# Designing a nanobody against a gliding motility-associated domain, edit by edit

The target is the gliding motility-associated C-terminal domain-containing protein from *Owenweeksia hongkongensis*.

Target sequence: MTRILSFLFLVTALVSCIEAKDSTVAPYGIFIPNAFSPNGDGVNDILKPVFPPSTPPLQSYNFEIYDGDLIQVFNTTDTSKAWDGKSSNGKTLPEATYYFNLNGEYVTGEKYEVSGGIALMRP

Starting binder, a nanobody: DVQLQESGGGLVQAGGSLRLSCAASGSIDNFELIGWWRQAPGKEREFVARIEGGGTKSLADSVKGRFTISIDSAENTLALQMNRLKPEDTAVYYCFAIDSRMYWGQGTQVTVSS

Computed backbone of the complex, before any changes:
């Protein structure tokens, strides 16, 4: 009985995982805003990834920001730190499209990686 | 999983031309950014040319007026036309793209002899 239950559970999980192979966290749905306006008005002044409550705890976390030439302007491994539109050295970055990479591993051993564009706006 | 594959590299004399191509397994029109970077021996990888989502093209100052970047949507390829090549253009050229992930090609060698 135990072997049969384990086999059924494994087959179901494999089918789901196969469909979402490279979207390593498709069932979990990490969200990264695609725009923000760090102007100090208390609205959209910072940007960080949002992990849904259903995600497993993180084993590792790496959040990187690049300019259009792929020069890294910001990075953090601290899940509590957000990007405020400054470089790691505190330099105010200009209005432009920037590009993020978020990668890491859940405590389950599953890996996550997602990239995209971020519009930094300075209205 | 998107795969990028470069072709068209080789050996050329200074003043010559080469055309690099990058074939993508995903739709090339959906990238947030796609472009070319290069790495010469002992140097860091550097920007050459890119096309952003929305179609805006940018080129490094060192190649403006000599290189042209384009997308062929029908062939699903990114191209780099390189004219008036100089020995300083010698490098491995990489195709790079961003959609939901960042992708690098394996690179193609360009060697410009004096």

Whatever is called binding here is a computational prediction, and the structures are computed as well; nothing was measured.

## 1. E32R in CDR1

Residues are numbered sequentially along each chain as shown, not by an antibody scheme. The first variant replaced the binder's Glu32, in the first binding loop, with arginine. Glu32 made only light contact with the target's Tyr99 and Gly117.

It would seem that E32R left predicted affinity for the target far lower, so the starting design remained the running best. The model gave no dependable placement for Arg32. So little contact was at stake that its loss hardly explains the fall; the reversal of charge may have been the problem.

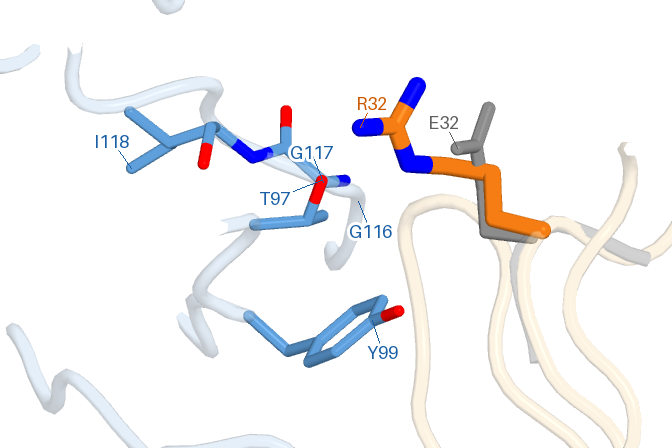
E32R in the binder, with the old side chain in gray, the new one in orange and target residues, including Tyr99 and Gly117, in blue. In every panel, a dashed line is a polar contact in that particular model; a bond that most other predictions lack is treated as absent in the text.

## 2. R50N in CDR2 with S100H in CDR3

Two edits came together. The binder's Arg50 formed a salt bridge with the target's Asp69, and its side chain hydrogen-bonded to the backbone of Gly68. Ser100 paired backbone to backbone with the target's Ser115.

Together, R50N and S100H were predicted to impair binding severely, and neither was kept. The new interface could not be modelled with confidence. Asparagine is uncharged and could not have replaced the salt bridge, which is a likely part of the loss, but the histidine's share is unknown.

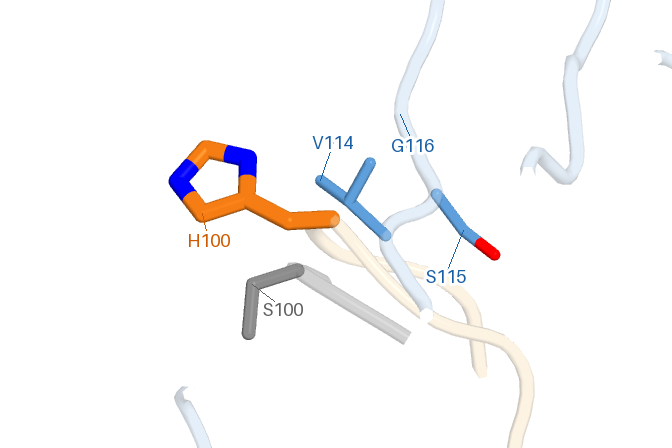
S100H in the binder, drawn on the earlier design's pose, with the target's Val114, Ser115 and Gly116.

## 3. E52W in CDR2 with R101N in CDR3

This variant again joined two edits. The binder's Glu52 grazed the target's Tyr99, while Arg101 lay lightly against Glu113 and Ser115.

E52W with R101N, compared with the running best, was predicted to reduce affinity for the target greatly. The starting design stood, and no reliable contacts could be assigned to either new residue. R101N removed a positive charge near the target's acidic Glu113, which may have hurt, though the bulky tryptophan could equally have been responsible.

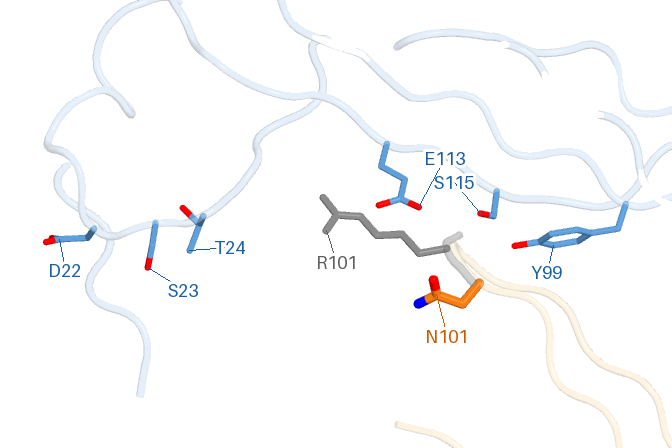
R101N in the binder, with target residues including Ser23, Glu113 and Ser115.

## 4. R101V in CDR3

Here the binder's Arg101 was edited alone. It still made only light contact with the target's Glu113 and Ser115, and valine took its place.

The R101V substitution sharply reduced predicted affinity for the target, and the running best did not change. Val101 had no trustworthy position in the model. Valine is uncharged, as asparagine is, so the result fits a need for positive charge near Glu113. The contacts alone, however, look too slight for so large a drop.

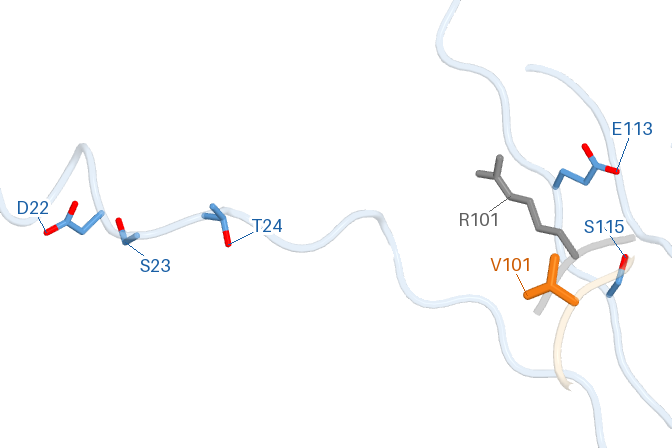
R101V in the binder, with target residues including Ser23, Glu113 and Ser115.

## 5. L33M in CDR1 with D99T in CDR3

The binder's Leu33 packed against the target's Tyr99, and its Asp99 lightly touched Ser115 and Gly116. Methionine and threonine replaced them in one variant.

Predicted binding by the L33M and D99T variant trailed far behind that of the running best, which therefore stayed in place. The model was too uncertain to show what either new side chain did. Methionine is hydrophobic, like leucine, so a simple loss of greasy character does not account for the result, and the pair leaves the blame undivided.

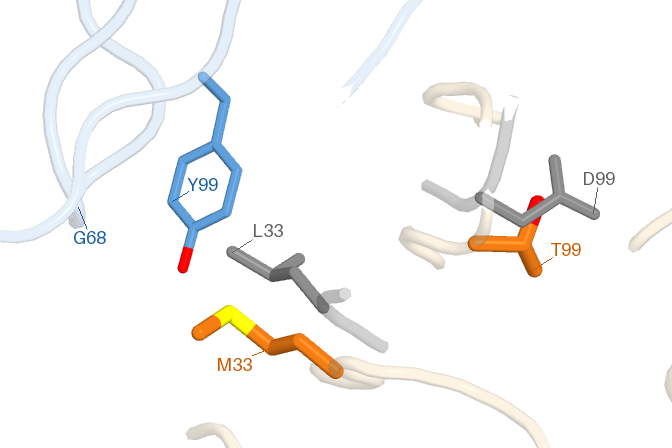
L33M and D99T in the binder, with the target's Gly68 and Tyr99.

## 6. R50S in CDR2 with R101N in CDR3

Both edits replaced an arginine. The binder's Arg50 held the target's Asp69 through a salt bridge and Gly68 through a hydrogen bond to its backbone; Arg101 sat near Glu113 and Ser115.

Set against the running best, R50S with R101N came out much worse in the predictions and was dropped. Neither new residue could be placed with confidence. The variant gave up two positive charges that faced acidic target residues, a plausible cause. Arg101 had already looked sensitive by itself, so this result does not isolate Arg50.

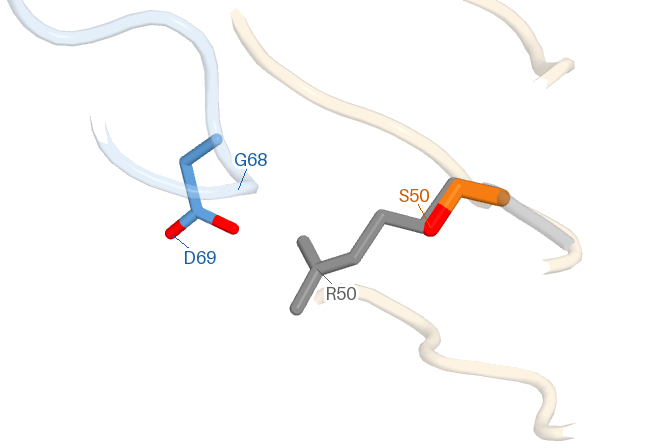
R50S in the binder, drawn on the earlier design's pose, with the target's Gly68 and Asp69.

## 7. L33S in CDR1

This single edit returned to the binder's Leu33, whose side chain packed on the target's Tyr99, and put serine there.

It would seem that L33S left predicted affinity for the target far lower, and the starting design was still the one to beat. Once more the model offered no settled interface. Serine is small and polar, so it probably could not supply the hydrophobic surface that leucine laid against the tyrosine ring.

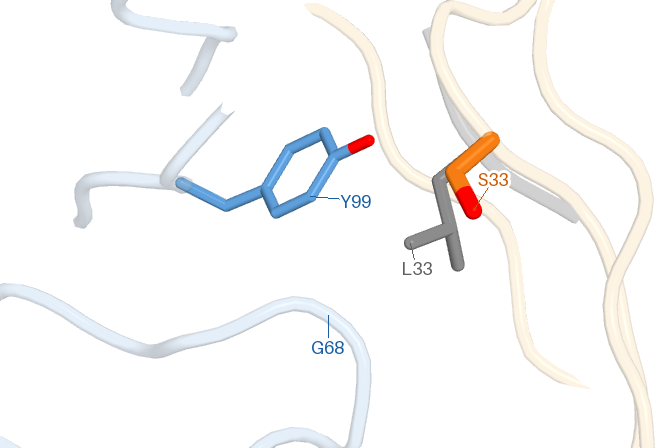
L33S in the binder, drawn on the earlier design's pose, with the target's Gly68 and Tyr99.

## 8. E32Y in CDR1 with S100E in CDR3

The binder's Glu32 had only brushed the target's Tyr99 and Gly117, and Ser100 paired with Ser115 through backbone atoms. This variant made them tyrosine and glutamate.

E32Y and S100E together were predicted to improve binding, and both were carried forward. The binder's Tyr32 now packed on Tyr99, Gly116 and Gly117 of the target. Glu100 kept the backbone pairing with Ser115, and the binder's unchanged Glu52 gained a hydrogen bond to the target's Tyr99. The broader aromatic contact from Tyr32 is an appealing explanation, but the two edits were never separated.

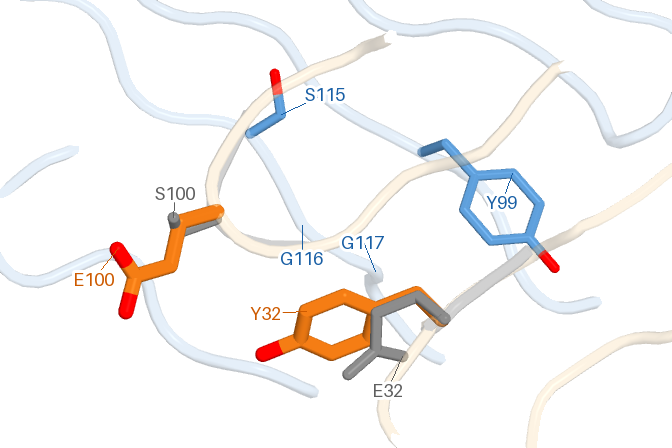
E32Y and S100E in the binder, with the target's Tyr99, Ser115, Gly116 and Gly117.

## 9. L33W in CDR1 with D99E in CDR3

In the new running best, the binder's Leu33 packed on both Gly68 and Tyr99 of the target, and Asp99 lightly touched Ser115 and Gly116. The edits were to tryptophan and glutamate.

L33W with D99E, compared with the running best, was predicted to reduce affinity for the target greatly, so neither edit was retained. No clear binding arrangement emerged. Since D99E preserves the charge, tryptophan's much greater bulk is the likelier suspect, though the pairing prevents a firm assignment.

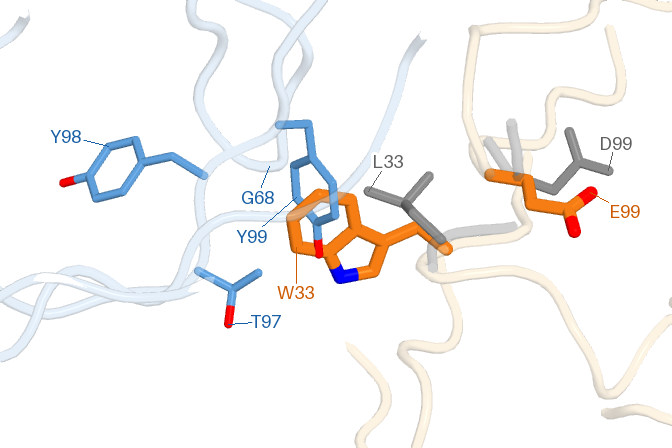
L33W and D99E in the binder, drawn on the earlier design's pose, with target residues including Gly68 and Tyr99.

## 10. M102F in CDR3

The binder's Met102 packed on the target's Tyr66 and Asn101. Phenylalanine replaced it.

The M102F substitution enhanced predicted affinity for the target and became part of the running best. Phe102 packed on Tyr66, Phe100, Asn101 and Ser115, while the neighboring Ile98 of the binder lost its packing on Ser115. A flat aromatic ring probably suits this patch, which itself includes two aromatic residues, better than methionine's flexible chain.

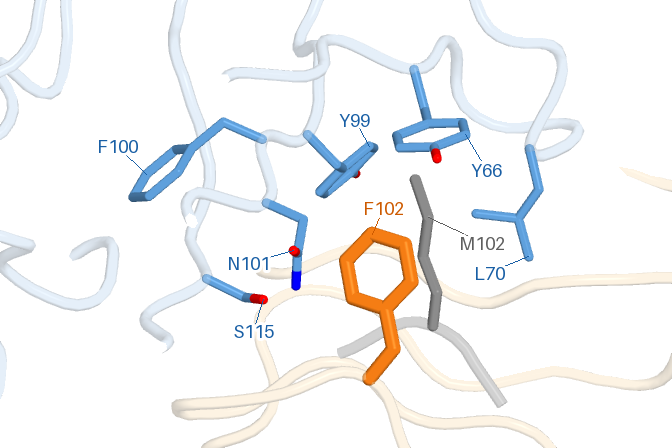
M102F in the binder, with target residues including Tyr66, Phe100, Asn101 and Ser115.

## 11. I98L in CDR3

The binder's Ile98 packed on the target's Tyr99. This edit exchanged it for leucine, a side chain of the same size and similar hydrophobicity.

Predicted binding by the I98L variant trailed that of the running best, and isoleucine was retained. Leu98 packed on Tyr99, Ser115 and Gly116, more neighbors than before, but Glu52 lost its hydrogen bond to the target's Tyr99. The contacts do not settle why the variant fared worse; shape may matter here more than the number of neighbors.

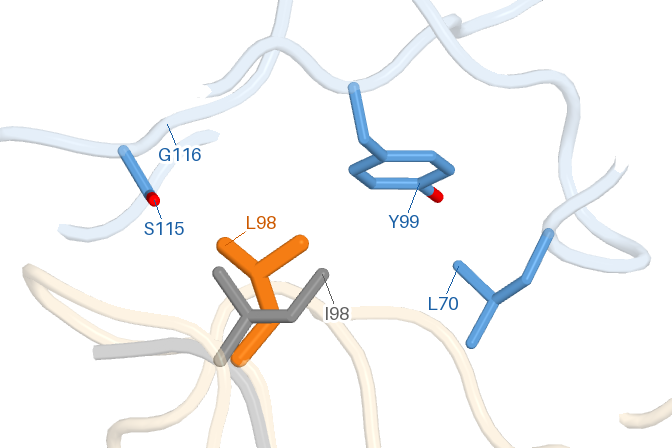
I98L in the binder, with the target's Leu70, Tyr99, Ser115 and Gly116.

## 12. L33S in CDR1 with E100T in CDR3

Serine was placed at position 33 again, now in the updated background, where Leu33 packed on the target's Gly68 and Tyr99. Alongside it, threonine replaced Glu100, which paired with Ser115 through its backbone.

Against the running best, the L33S and E100T variant was much worse in the predictions and went no further. Its interface could not be resolved. The loss of leucine's hydrophobic surface is a likely contributor, given the earlier result for L33S alone; what E100T did is unknown.

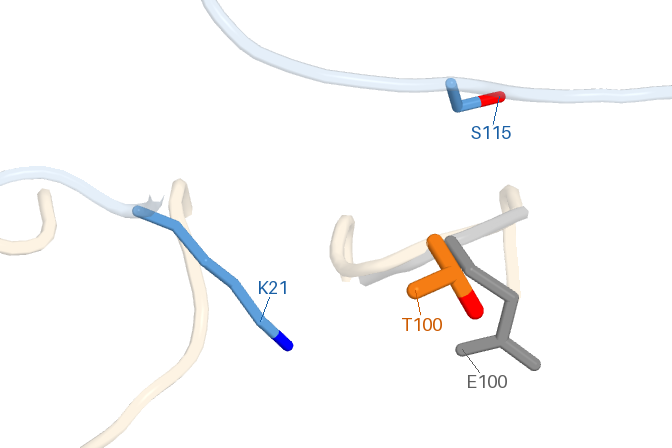
E100T in the binder, drawn on the earlier design's pose, with the target's Lys21 and Ser115.

## 13. L33P in CDR1 with F102Y in CDR3

The binder's Leu33 packed on Gly68 and Tyr99 of the target, and Phe102 on Tyr66, Phe100, Asn101 and Ser115. Proline and tyrosine were introduced together.

It would seem that L33P with F102Y left predicted affinity for the target far lower, and the running best was unchanged. Neither residue had a believable set of contacts. Proline is smaller than leucine and may have filled the space poorly, but the hydroxyl that tyrosine adds cannot be cleared of blame.

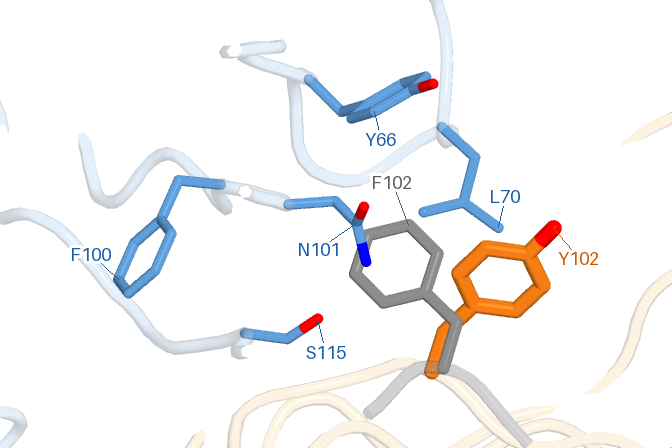
F102Y in the binder, drawn on the earlier design's pose, with target residues including Tyr66, Phe100, Asn101 and Ser115.

## 14. D99G in CDR3

In the running best, the binder's Asp99 had come to pack on the target's Lys21 and form a salt bridge with it. Glycine removed that side chain.

D99G was predicted to make little or no difference to binding, and aspartate was kept. Gly99 only skimmed the target's Ser115 and Gly116. The lost salt bridge therefore seems to have contributed little to the prediction, perhaps because such charged pairs are often exposed to water.

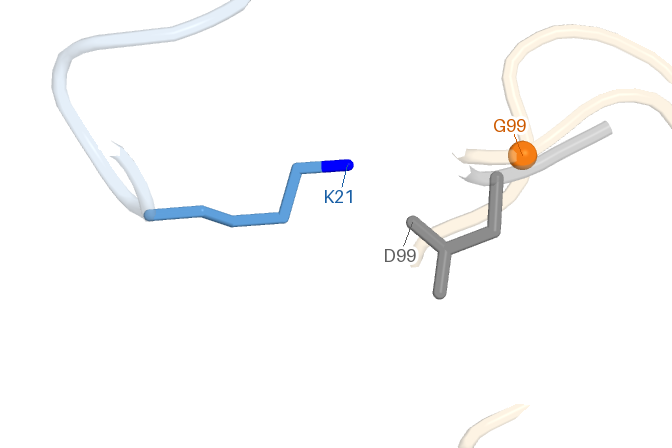
D99G in the binder, with the target's Lys21.

## 15. F96Y in CDR3

The binder's Phe96 packed on the target's Leu70. Tyrosine retained the ring and added a hydroxyl group.

F96Y, compared with the running best, was predicted to reduce affinity for the target greatly, so phenylalanine stayed. The model found no dependable position for Tyr96. The added polar group probably sat badly in a hydrophobic contact with leucine.

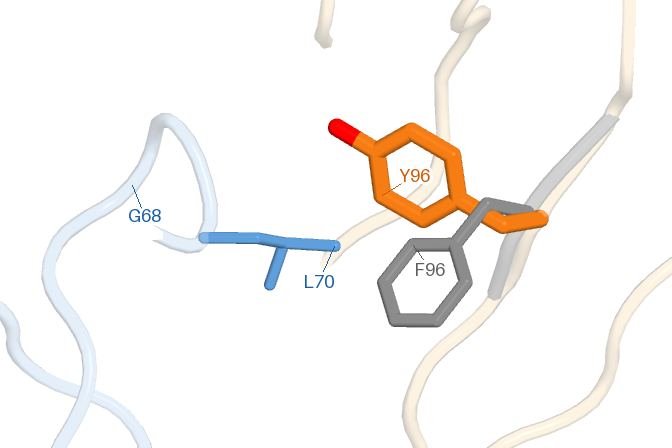
F96Y in the binder, drawn on the earlier design's pose, with the target's Gly68 and Leu70.

## 16. D99Y in CDR3

The binder's Asp99, with its salt bridge to the target's Lys21, was edited once more, this time to tyrosine.

The D99Y substitution enhanced predicted affinity for the target and was carried forward. The binder's new tyrosine made only light contact with Ser115 and Gly116, and Glu52 lost its hydrogen bond to the target's own Tyr99. On contacts alone this should not have helped, so the gain is unexplained. It does agree with D99G in suggesting that the Lys21 salt bridge was dispensable.

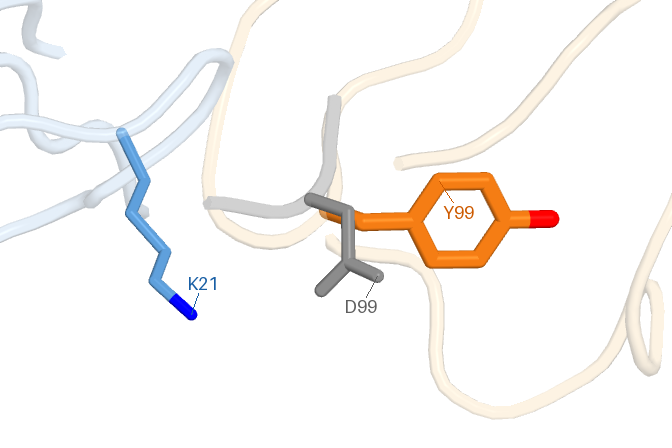
D99Y in the binder, with the target's Lys21.

## The overall best design

The last variant was the best overall. It carried E32Y, S100E, M102F and D99Y, and was predicted to bind far better than the starting design.

Final binder sequence: DVQLQESGGGLVQAGGSLRLSCAASGSIDNFYLIGWWRQAPGKEREFVARIEGGGTKSLADSVKGRFTISIDSAENTLALQMNRLKPEDTAVYYCFAIYERFYWGQGTQVTVSS

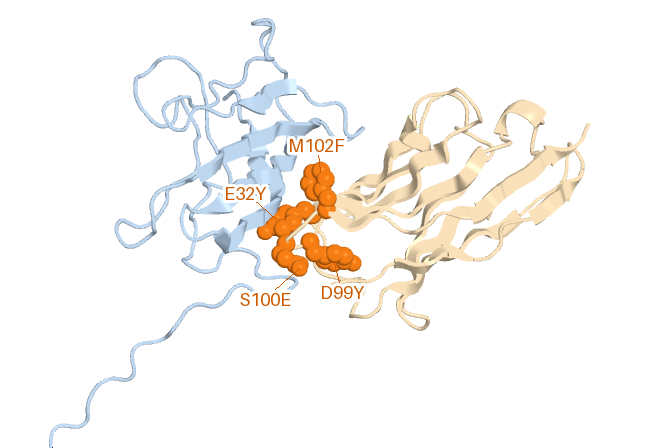
The whole final complex, with the target in pale blue, the binder in pale orange and the side chains that differ from the start as orange spheres.

## What this target wants from a binder

The predictions favor a hydrophobic center with charge at selected edges. Leu33 of the binder should stay: serine alone was costly there, and every pair that changed it came out far worse. Phe96, against the target's Leu70, should remain free of a hydroxyl, and Ile98 was preferred to leucine. At position 102, phenylalanine outdid methionine across Tyr66, Phe100, Asn101 and Ser115; tyrosine there was never tested alone.

Arg101 merits keeping, since valine alone was costly; in the final model it packed on the target's Ser23 and Glu113. Arg50 has a clear role opposite Asp69 and Gly68, but it was only ever changed alongside another residue. Trp37, Phe47 and Trp104 also lined the Asp69 and Leu70 region, untested.

Position 32 favored tyrosine, though its predicted gain came jointly with S100E, and arginine should be avoided. Position 100 pairs with Ser115 through its backbone, which both serine and glutamate allowed. Position 99 looks tolerant: glycine was neutral and tyrosine was predicted to help, for reasons the contacts do not show.